Mutating a minibinder against toluene tolerance protein

The starting design is an 81-residue minibinder that rests its second and third helices against a mostly helical patch of its target, a toluene tolerance protein from Gammaproteobacteria.

Target: MQRLSDSQFQQWRADANVLEQDHHGEKVLLLADGTMLKLFRRKSWFSKTVFFPPAQRFADNAAALRKLDIPCPQVINTYKLLNPYRSVVHYHPLAGETLRGLLNAEQSLEQLELFAKLAEFITSLHDKGVYFRSLHLGNIVLTPDGQLGLIDISDLRCLGRPLSRGMRNRNYRHLLRYEQDWAMTPNKILQLFQPSPRK

Starting design: DSSFKKMFRRFLFFGKLLSKHNKKARILYEAFSEIIIKVLKKHKKKKKKGKGKDKDKKKKFDNYLKSRFVRIAALLLKLAQ

Backbone model:
């Protein structure tokens, strides 16, 4: 990762739209050219983030997902920003809408197709060895050409083998964690989101 | 349209076969069938109340349904594997 000078960052920041922030500062910036910056703070010295900065994990995961033909953000570069320290990923966002907005509505043929598409997509992810701790409807995007893809990908893992049944169960619990995402979803449809029965 | 009726009968046949051997396919087949029946009932009501038999509107509706059948059938096959 290369250093991003304070002046270079402030030049980008001047016309940027802050899409996400918390009490530690800005997290996601939309730049004037339509690209994005995501800023990650350093956690404790004893965490994995000290050895594998989250921005580099984001970039490595994007490359791995591309090899698996899974739509995701396209990484341009990664940086270190100092004072305070942040690892930074610069990327082209994945175009489309999150499923959180699209599936939280009344039942329709289009909504049922999206549930079916989602069920197949997650089975495919797990068969391809993708374990994504932040798997939820806010991080799954329907692209304009009708494919599903992943965003906010720093905490996913590509195992290089199909996920075990235990890992699949855990990942479905992550998908279902936000009750409000599923409040309008019939219980019968929720049964799609579990591993297939053993034969 | 006979093309649409033929596709719908094929969907019913393959859906029944798949639902015997795959729980997720059964869930989707049943849910899709219920919604399709509601959509067809709504369309039949509009057709009875419509004065002019607008061939362009009927063709658009038939094409809409055909595209939905094709997409859902493909997804059911993927899930059944």
């Amino acid at each position: 990762m290369q250093r991003l000078s304070d002046s270079q960052f402030q030049q980008w920041r001047a016309d940027a739209n802050v899409l996400e922030q918390d009490h530690h500062g800005e997290k996601v910036l939309l730049l004037a050219d339509g690209t994005m910056l995501k800023l990650f703070r350093r956690k404790s010295w004893f965490s994995k983030t000290v050895f594998f900065p989250p921005a580099q994990r984001f970039a490595d995961n994007a490359a791995a997902l591309r090899k698996l033909d899974i739509p995701c953000p396209q990484v341009i570069n990664t940086y270190k920003l100092l004072n305070p320290y942040r690892s930074v990923v610069h990327y082209h966002p994945l175009a489309g809408e999150t499923l959180r907005g699209l599936l939280n509505a009344e039942q329709s043929l289009e909504q049922l197709e999206l549930f079916a598409k989602l069920a197949e997509f997650i089975t495919s992810l797990h068969d391809k060895g993708v374990y994504f701790r932040s798997l939820h409807l806010g991080n799954i995007v329907l692209t304009p050409d009708g494919q599903l893809g992943l965003i906010d990908i720093s905490d996913l893992r590509c195992l290089g083998r199909p996920l075990s049944r235990g890992m699949r169960n855990r990942n479905y619990r992550h998908l279902l964690r936000y009750e409000q995402d599923w409040a309008m979803t019939p219980n019968k449809i929720l049964q799609l989101f579990q591993p297939s029965p053993r034969k | 349209d006979s093309s649409f009726k033929k596709m719908f009968r094929r969907f019913l046949f393959f859906g029944k076969l798949l639902s015997k051997h795959n729980k997720k396919a059964r869930i989707l087949y049943e849910a899709f069938s219920e919604i399709i029946i509601k959509v067809l009932k709504k369309h039949k009501k509009k057709k009875k109340k419509g004065k002019g038999k607008d061939k362009d509107k009927k063709k658009k509706f038939d094409n809409y349904l055909k595209s939905r059948f094709v997409r859902i059938a493909a997804l059911l096959l993927k899930l059944a594997q």

Binder helix 2 lays mainly nonpolar side chains along target L109, L112 and L192, while helix 3 runs past target E110, E113, A116 and E120. All structures and changes in binding described here are computed, not measured. Each candidate is made from, and compared with, the best design so far, called the template. Mutations are always in the binder.

1. In helix 3, R71 forms a salt bridge with target E113, and L79 touches target A119 and E120. What do R71K and L79R do together?

Result: Predicted affinity decreases. R79 gains a salt bridge to E120 but gives up the leucine's packing, while K71 touches E113 without bridging to it. The new charge pair apparently fails to offset the losses, though neither mutation can be singled out.

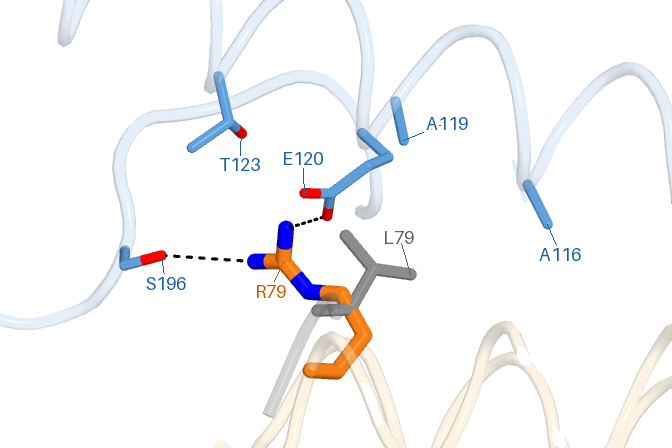
L79R near target A116, A119 and E120, with the old side chain gray, the new one orange and target residues blue. Dashes in these pictures mark polar contacts in a single prediction; the description keeps to bonds found in a majority of the models.

2. L79A trims the leucine that meets target A119 and E120. How does the smaller side chain fare?

Result: The mutation is predicted to be harmless but brings no gain, so the template stays. A79 has no steady target contact, and the R71 salt bridge also lapses, suggesting that neither interaction contributes much.

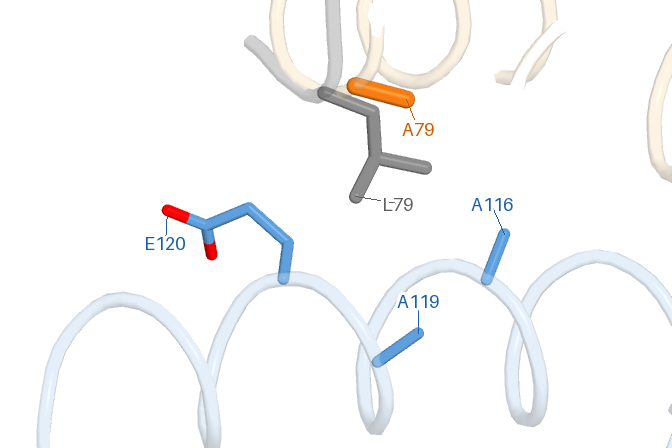
L79A beside target A116, A119 and E120.

3. E30 in helix 2 makes a salt bridge with target K188. What follows when E30K reverses its charge?

Result: Predicted affinity is essentially unchanged, and the mutation is not kept. K30 no longer engages K188. The bridge seems dispensable, perhaps because water competes for both charges.

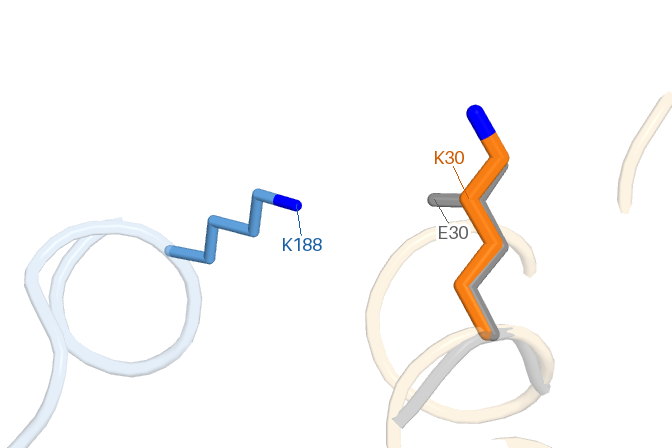
E30K and target K188.

4. V39 in helix 2 leans against target L109. What is the effect of V39E?

Result: The change is computed to be neutral and is set aside. E39 loses the contact, but position 39 probably lies at the rim, where a charge can turn toward water.

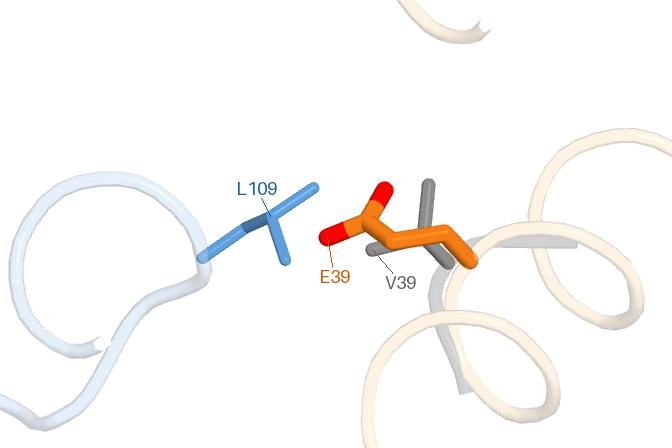
V39E and target L109.

5. In helix 2, K23 grazes target Q191 and Q194, while I27 nestles against target K188, Q191 and L192. How do K23S and I27Y affect binding?

Result: The pair is computed to be unfavorable. S23 only brushes target P197, Y27 retains just Q191, and binder A31 loses target L112. The bulky ring may fit poorly, although the serine could share responsibility.

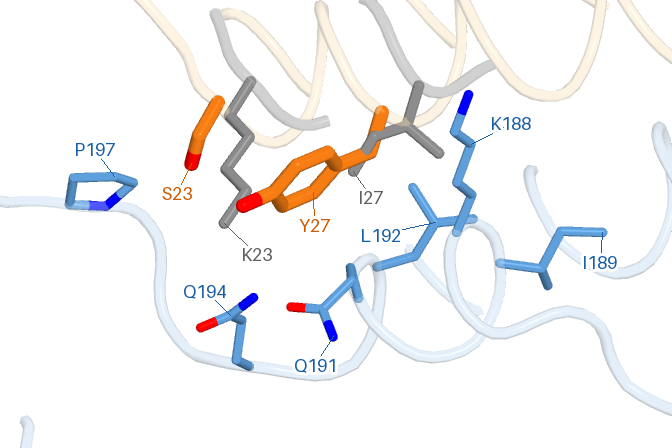
I27Y and K23S with target K188, Q191, L192, Q194 and P197.

6. I27P replaces that same isoleucine, and K78R changes a helix 3 lysine touching target E120. What happens?

Result: Predicted affinity decreases sharply, and the binder can no longer be placed reliably. Proline lacks the backbone NH that a helix needs, making it the likelier cause, but K78R is not tested alone.

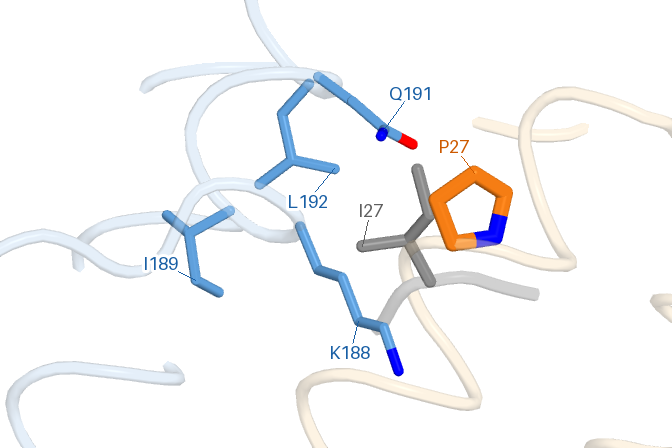
I27P among target K188, I189, Q191 and L192.

7. A31 in helix 2 faces target L112, and L75 in helix 3 lies against target A116 and K117. What comes of A31L with L75K?

Result: The combination is predicted to be very harmful, leaving the binding arrangement uncertain. Leucine may crowd position 31, or lysine may bring unwelcome charge beside K117.

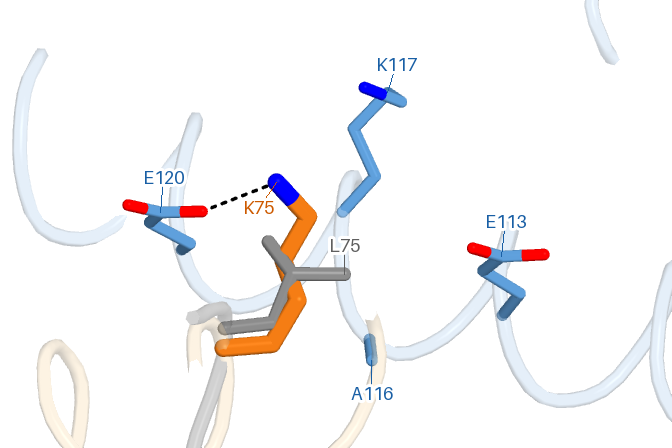
L75K near target E113, A116, K117 and E120.

8. L79N puts a small amide in place of the leucine next to target A119 and E120. How does binding respond?

Result: Predicted affinity increases, and this candidate becomes the template. N79 hydrogen-bonds to the backbone of target A116 and E120 while still touching E120. These bonds, which neither leucine nor alanine side chains can make, probably explain the gain.

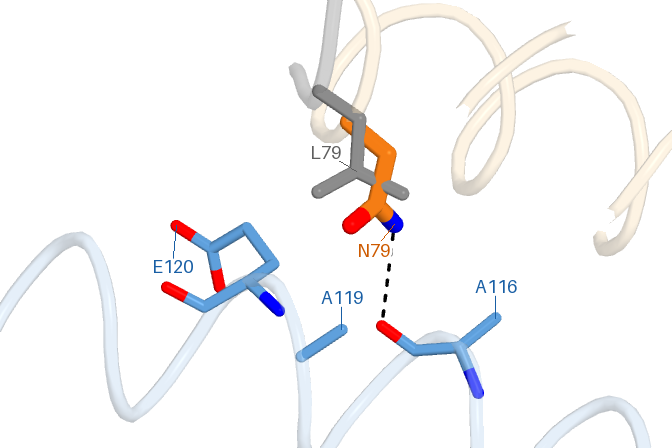
L79N beside target A116, A119 and E120.

9. In helix 2, K24 hydrogen-bonds to the backbone of target L192 and Q194, and L28 contacts target A116 and L192. What do K24W and L28M do?

Result: They are computed to be strongly unfavorable, with no dependable model of the complex. Tryptophan probably cannot reproduce the lysine's bonds, and methionine may fit differently; their effects cannot be separated.

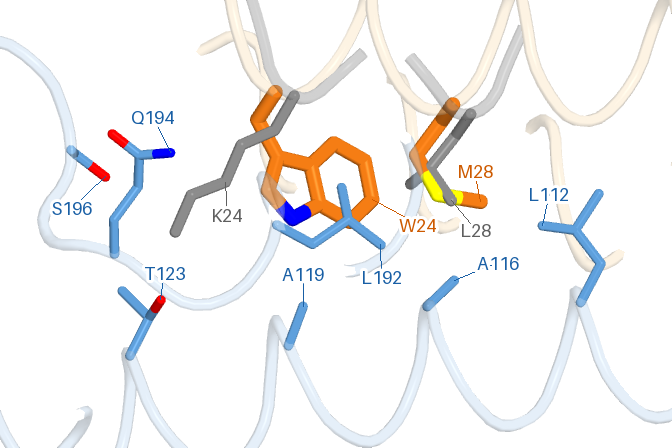
K24W and L28M with target residues including A116, L192 and Q194.

10. L28 touches target A116 and L192, and L75 now meets target E113, A116 and K117. How does the design respond to L28S and L75N?

Result: Predicted affinity decreases steeply, and the binder's position becomes unclear. Two smaller, polar side chains plausibly strip the nonpolar cover around A116, though either could account for most of the loss.

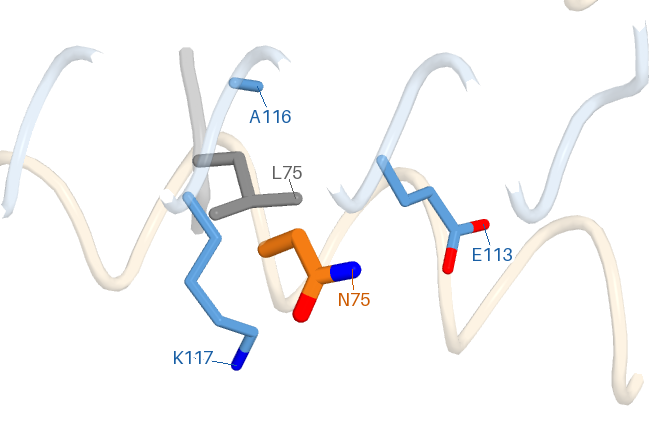
L75N near target E113, A116 and K117, with the candidate overlaid on the template's pose.

11. In helix 3, L65 has no steady target contact, while R68 touches target L109 and forms salt bridges with target E110 and E113. What is the effect of L65M with R68H?

Result: The pair is predicted to be helpful, and both mutations join N79 in the template. M65 reaches L109, and H68 keeps the arginine's three neighbors, now hydrogen-bonding to both glutamates. Added nonpolar contact, a compact polar ring, or both may be responsible.

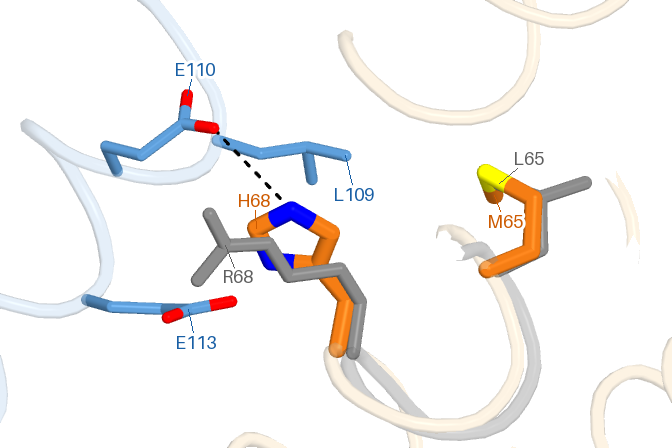
R68H and L65M with target L109, E110 and E113.

12. K24 bonds to the backbone of target L192 and Q194, and F32 in helix 2 rests on target L112 and E113. What follows from K24M and F32V?

Result: This candidate is computed to be highly unfavorable and has no trustworthy docked arrangement. Methionine lacks the lysine's hydrogen-bonding tip, and valine fills less space than phenylalanine. Either could undermine the interface.

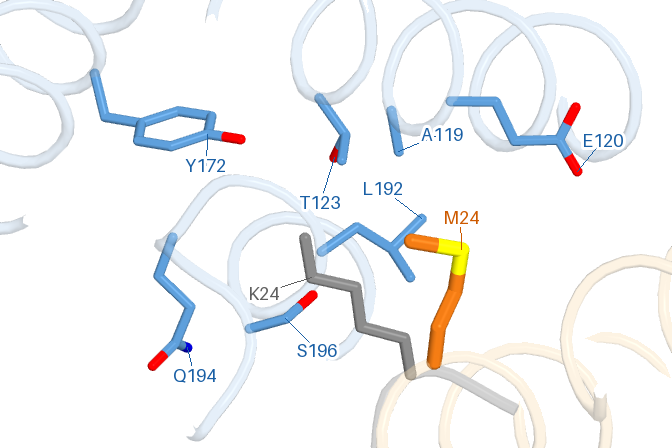
K24M with target residues including Y172, L192 and Q194.

13. A31V enlarges the alanine facing target L112. What does it do to binding?

Result: Predicted affinity holds about level, so the template keeps alanine. V31 contacts target K188 instead of L112, and binder F32 picks up target A116. Modest extra bulk seems to be absorbed by rearranging contacts.

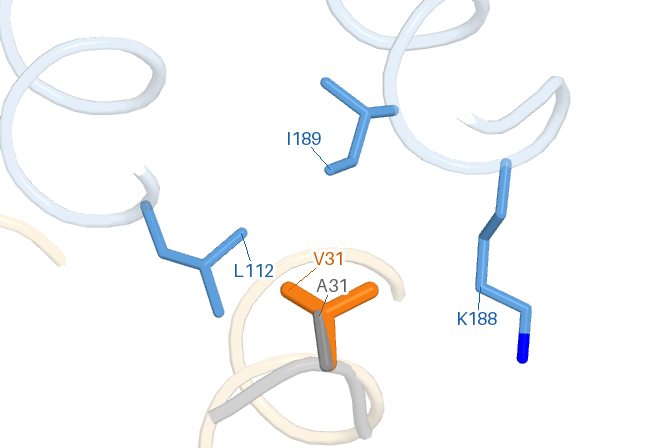
A31V near target L112, K188 and I189.

14. I36 in helix 2 now only skims target L109, and N79 bonds to the backbone of target A116 and E120. How do I36V and N79Q fare?

Result: Predicted affinity decreases. V36 still skims L109, but Q79 loses the hydrogen bonds and makes only faint contact. Glutamine's extra carbon probably misplaces the amide, though I36V may contribute too.

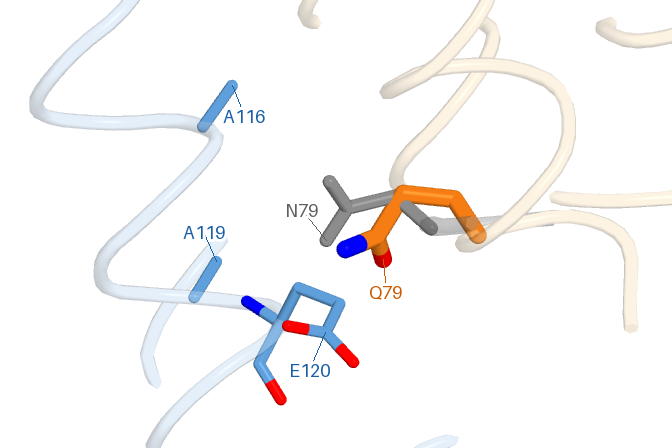
N79Q beside target A116, A119 and E120.

15. I36Q makes the residue skimming target L109 polar. What is the outcome?

Result: The mutation is predicted to be very harmful. Q36 still brushes L109, and binder F32 loses target E113, which hardly explains so large an effect. Isoleucine may instead support the binder's own helix packing.

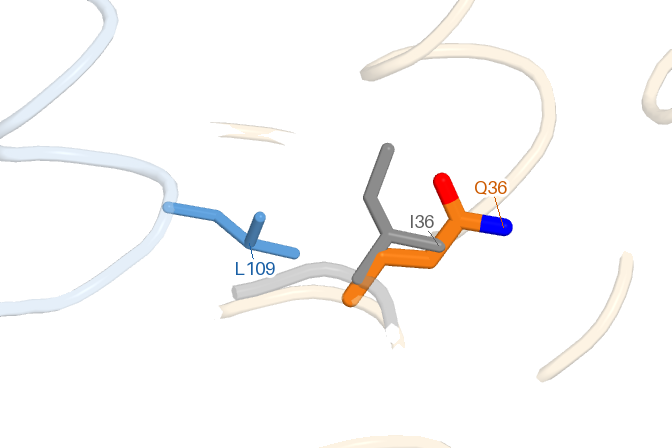
I36Q and target L109.

16. N22, in a loop, has no steady target contact, and I72 in helix 3 touches target E113. What do N22G and I72M do?

Result: The pair is computed to be favorable, and both mutations are kept. M72 touches target L109 as well as E113, while G22 stays clear of the target. Methionine's longer reach is a plausible reason, but glycine could also ease the loop's conformation.

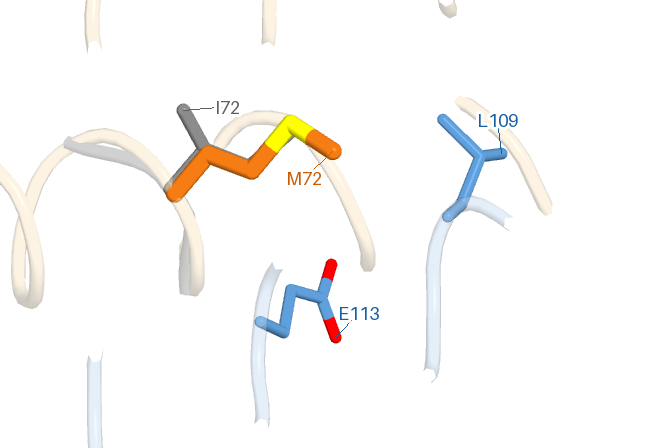
I72M with target L109 and E113.

Candidate 16 is the best design overall. It carries N22G, L65M, R68H, I72M and L79N, and its predicted binding is far better than that of the starting design, with a confidently modelled interface.

Final design: DSSFKKMFRRFLFFGKLLSKHGKKARILYEAFSEIIIKVLKKHKKKKKKGKGKDKDKKKKFDNYMKSHFVRMAALLLKNAQ

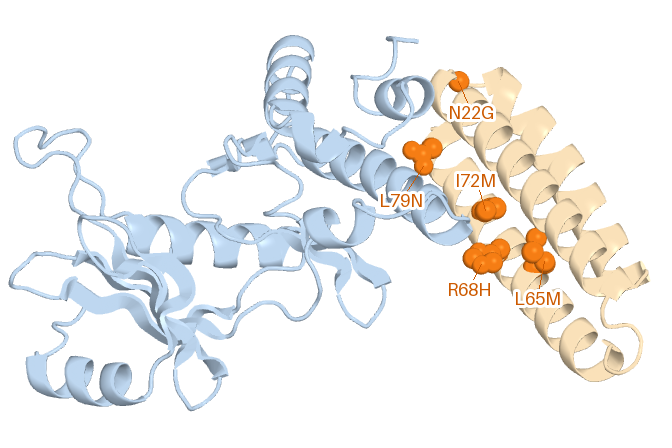
The final complex, with the target pale blue, the binder pale orange and side chains that differ from the start as orange spheres.

On this target, the predictions favor nonpolar cover over L109, L112, A116 and L192. Binder I27, L28, F32, I35 and L75 supply much of it, with methionines at 65 and 72 reaching L109. Around that cover they favor well-placed hydrogen bonds: K24 to the backbone of target L192 and Q194, H68 to target E110 and E113, and N79 to the backbone of target A116 and E120. Of the retained mutations, only L79N is shown to help on its own.

The predictions tolerate charge reversal at binder position 30, glutamate at 39, and either alanine or valine at 31. They disfavor glutamine at 36, despite its marginal target contact. On the weaker evidence of paired mutations, they also argue against replacing K24, shrinking F32, putting proline or tyrosine at 27, making 28 or 75 polar, and using a longer polar side chain at 79.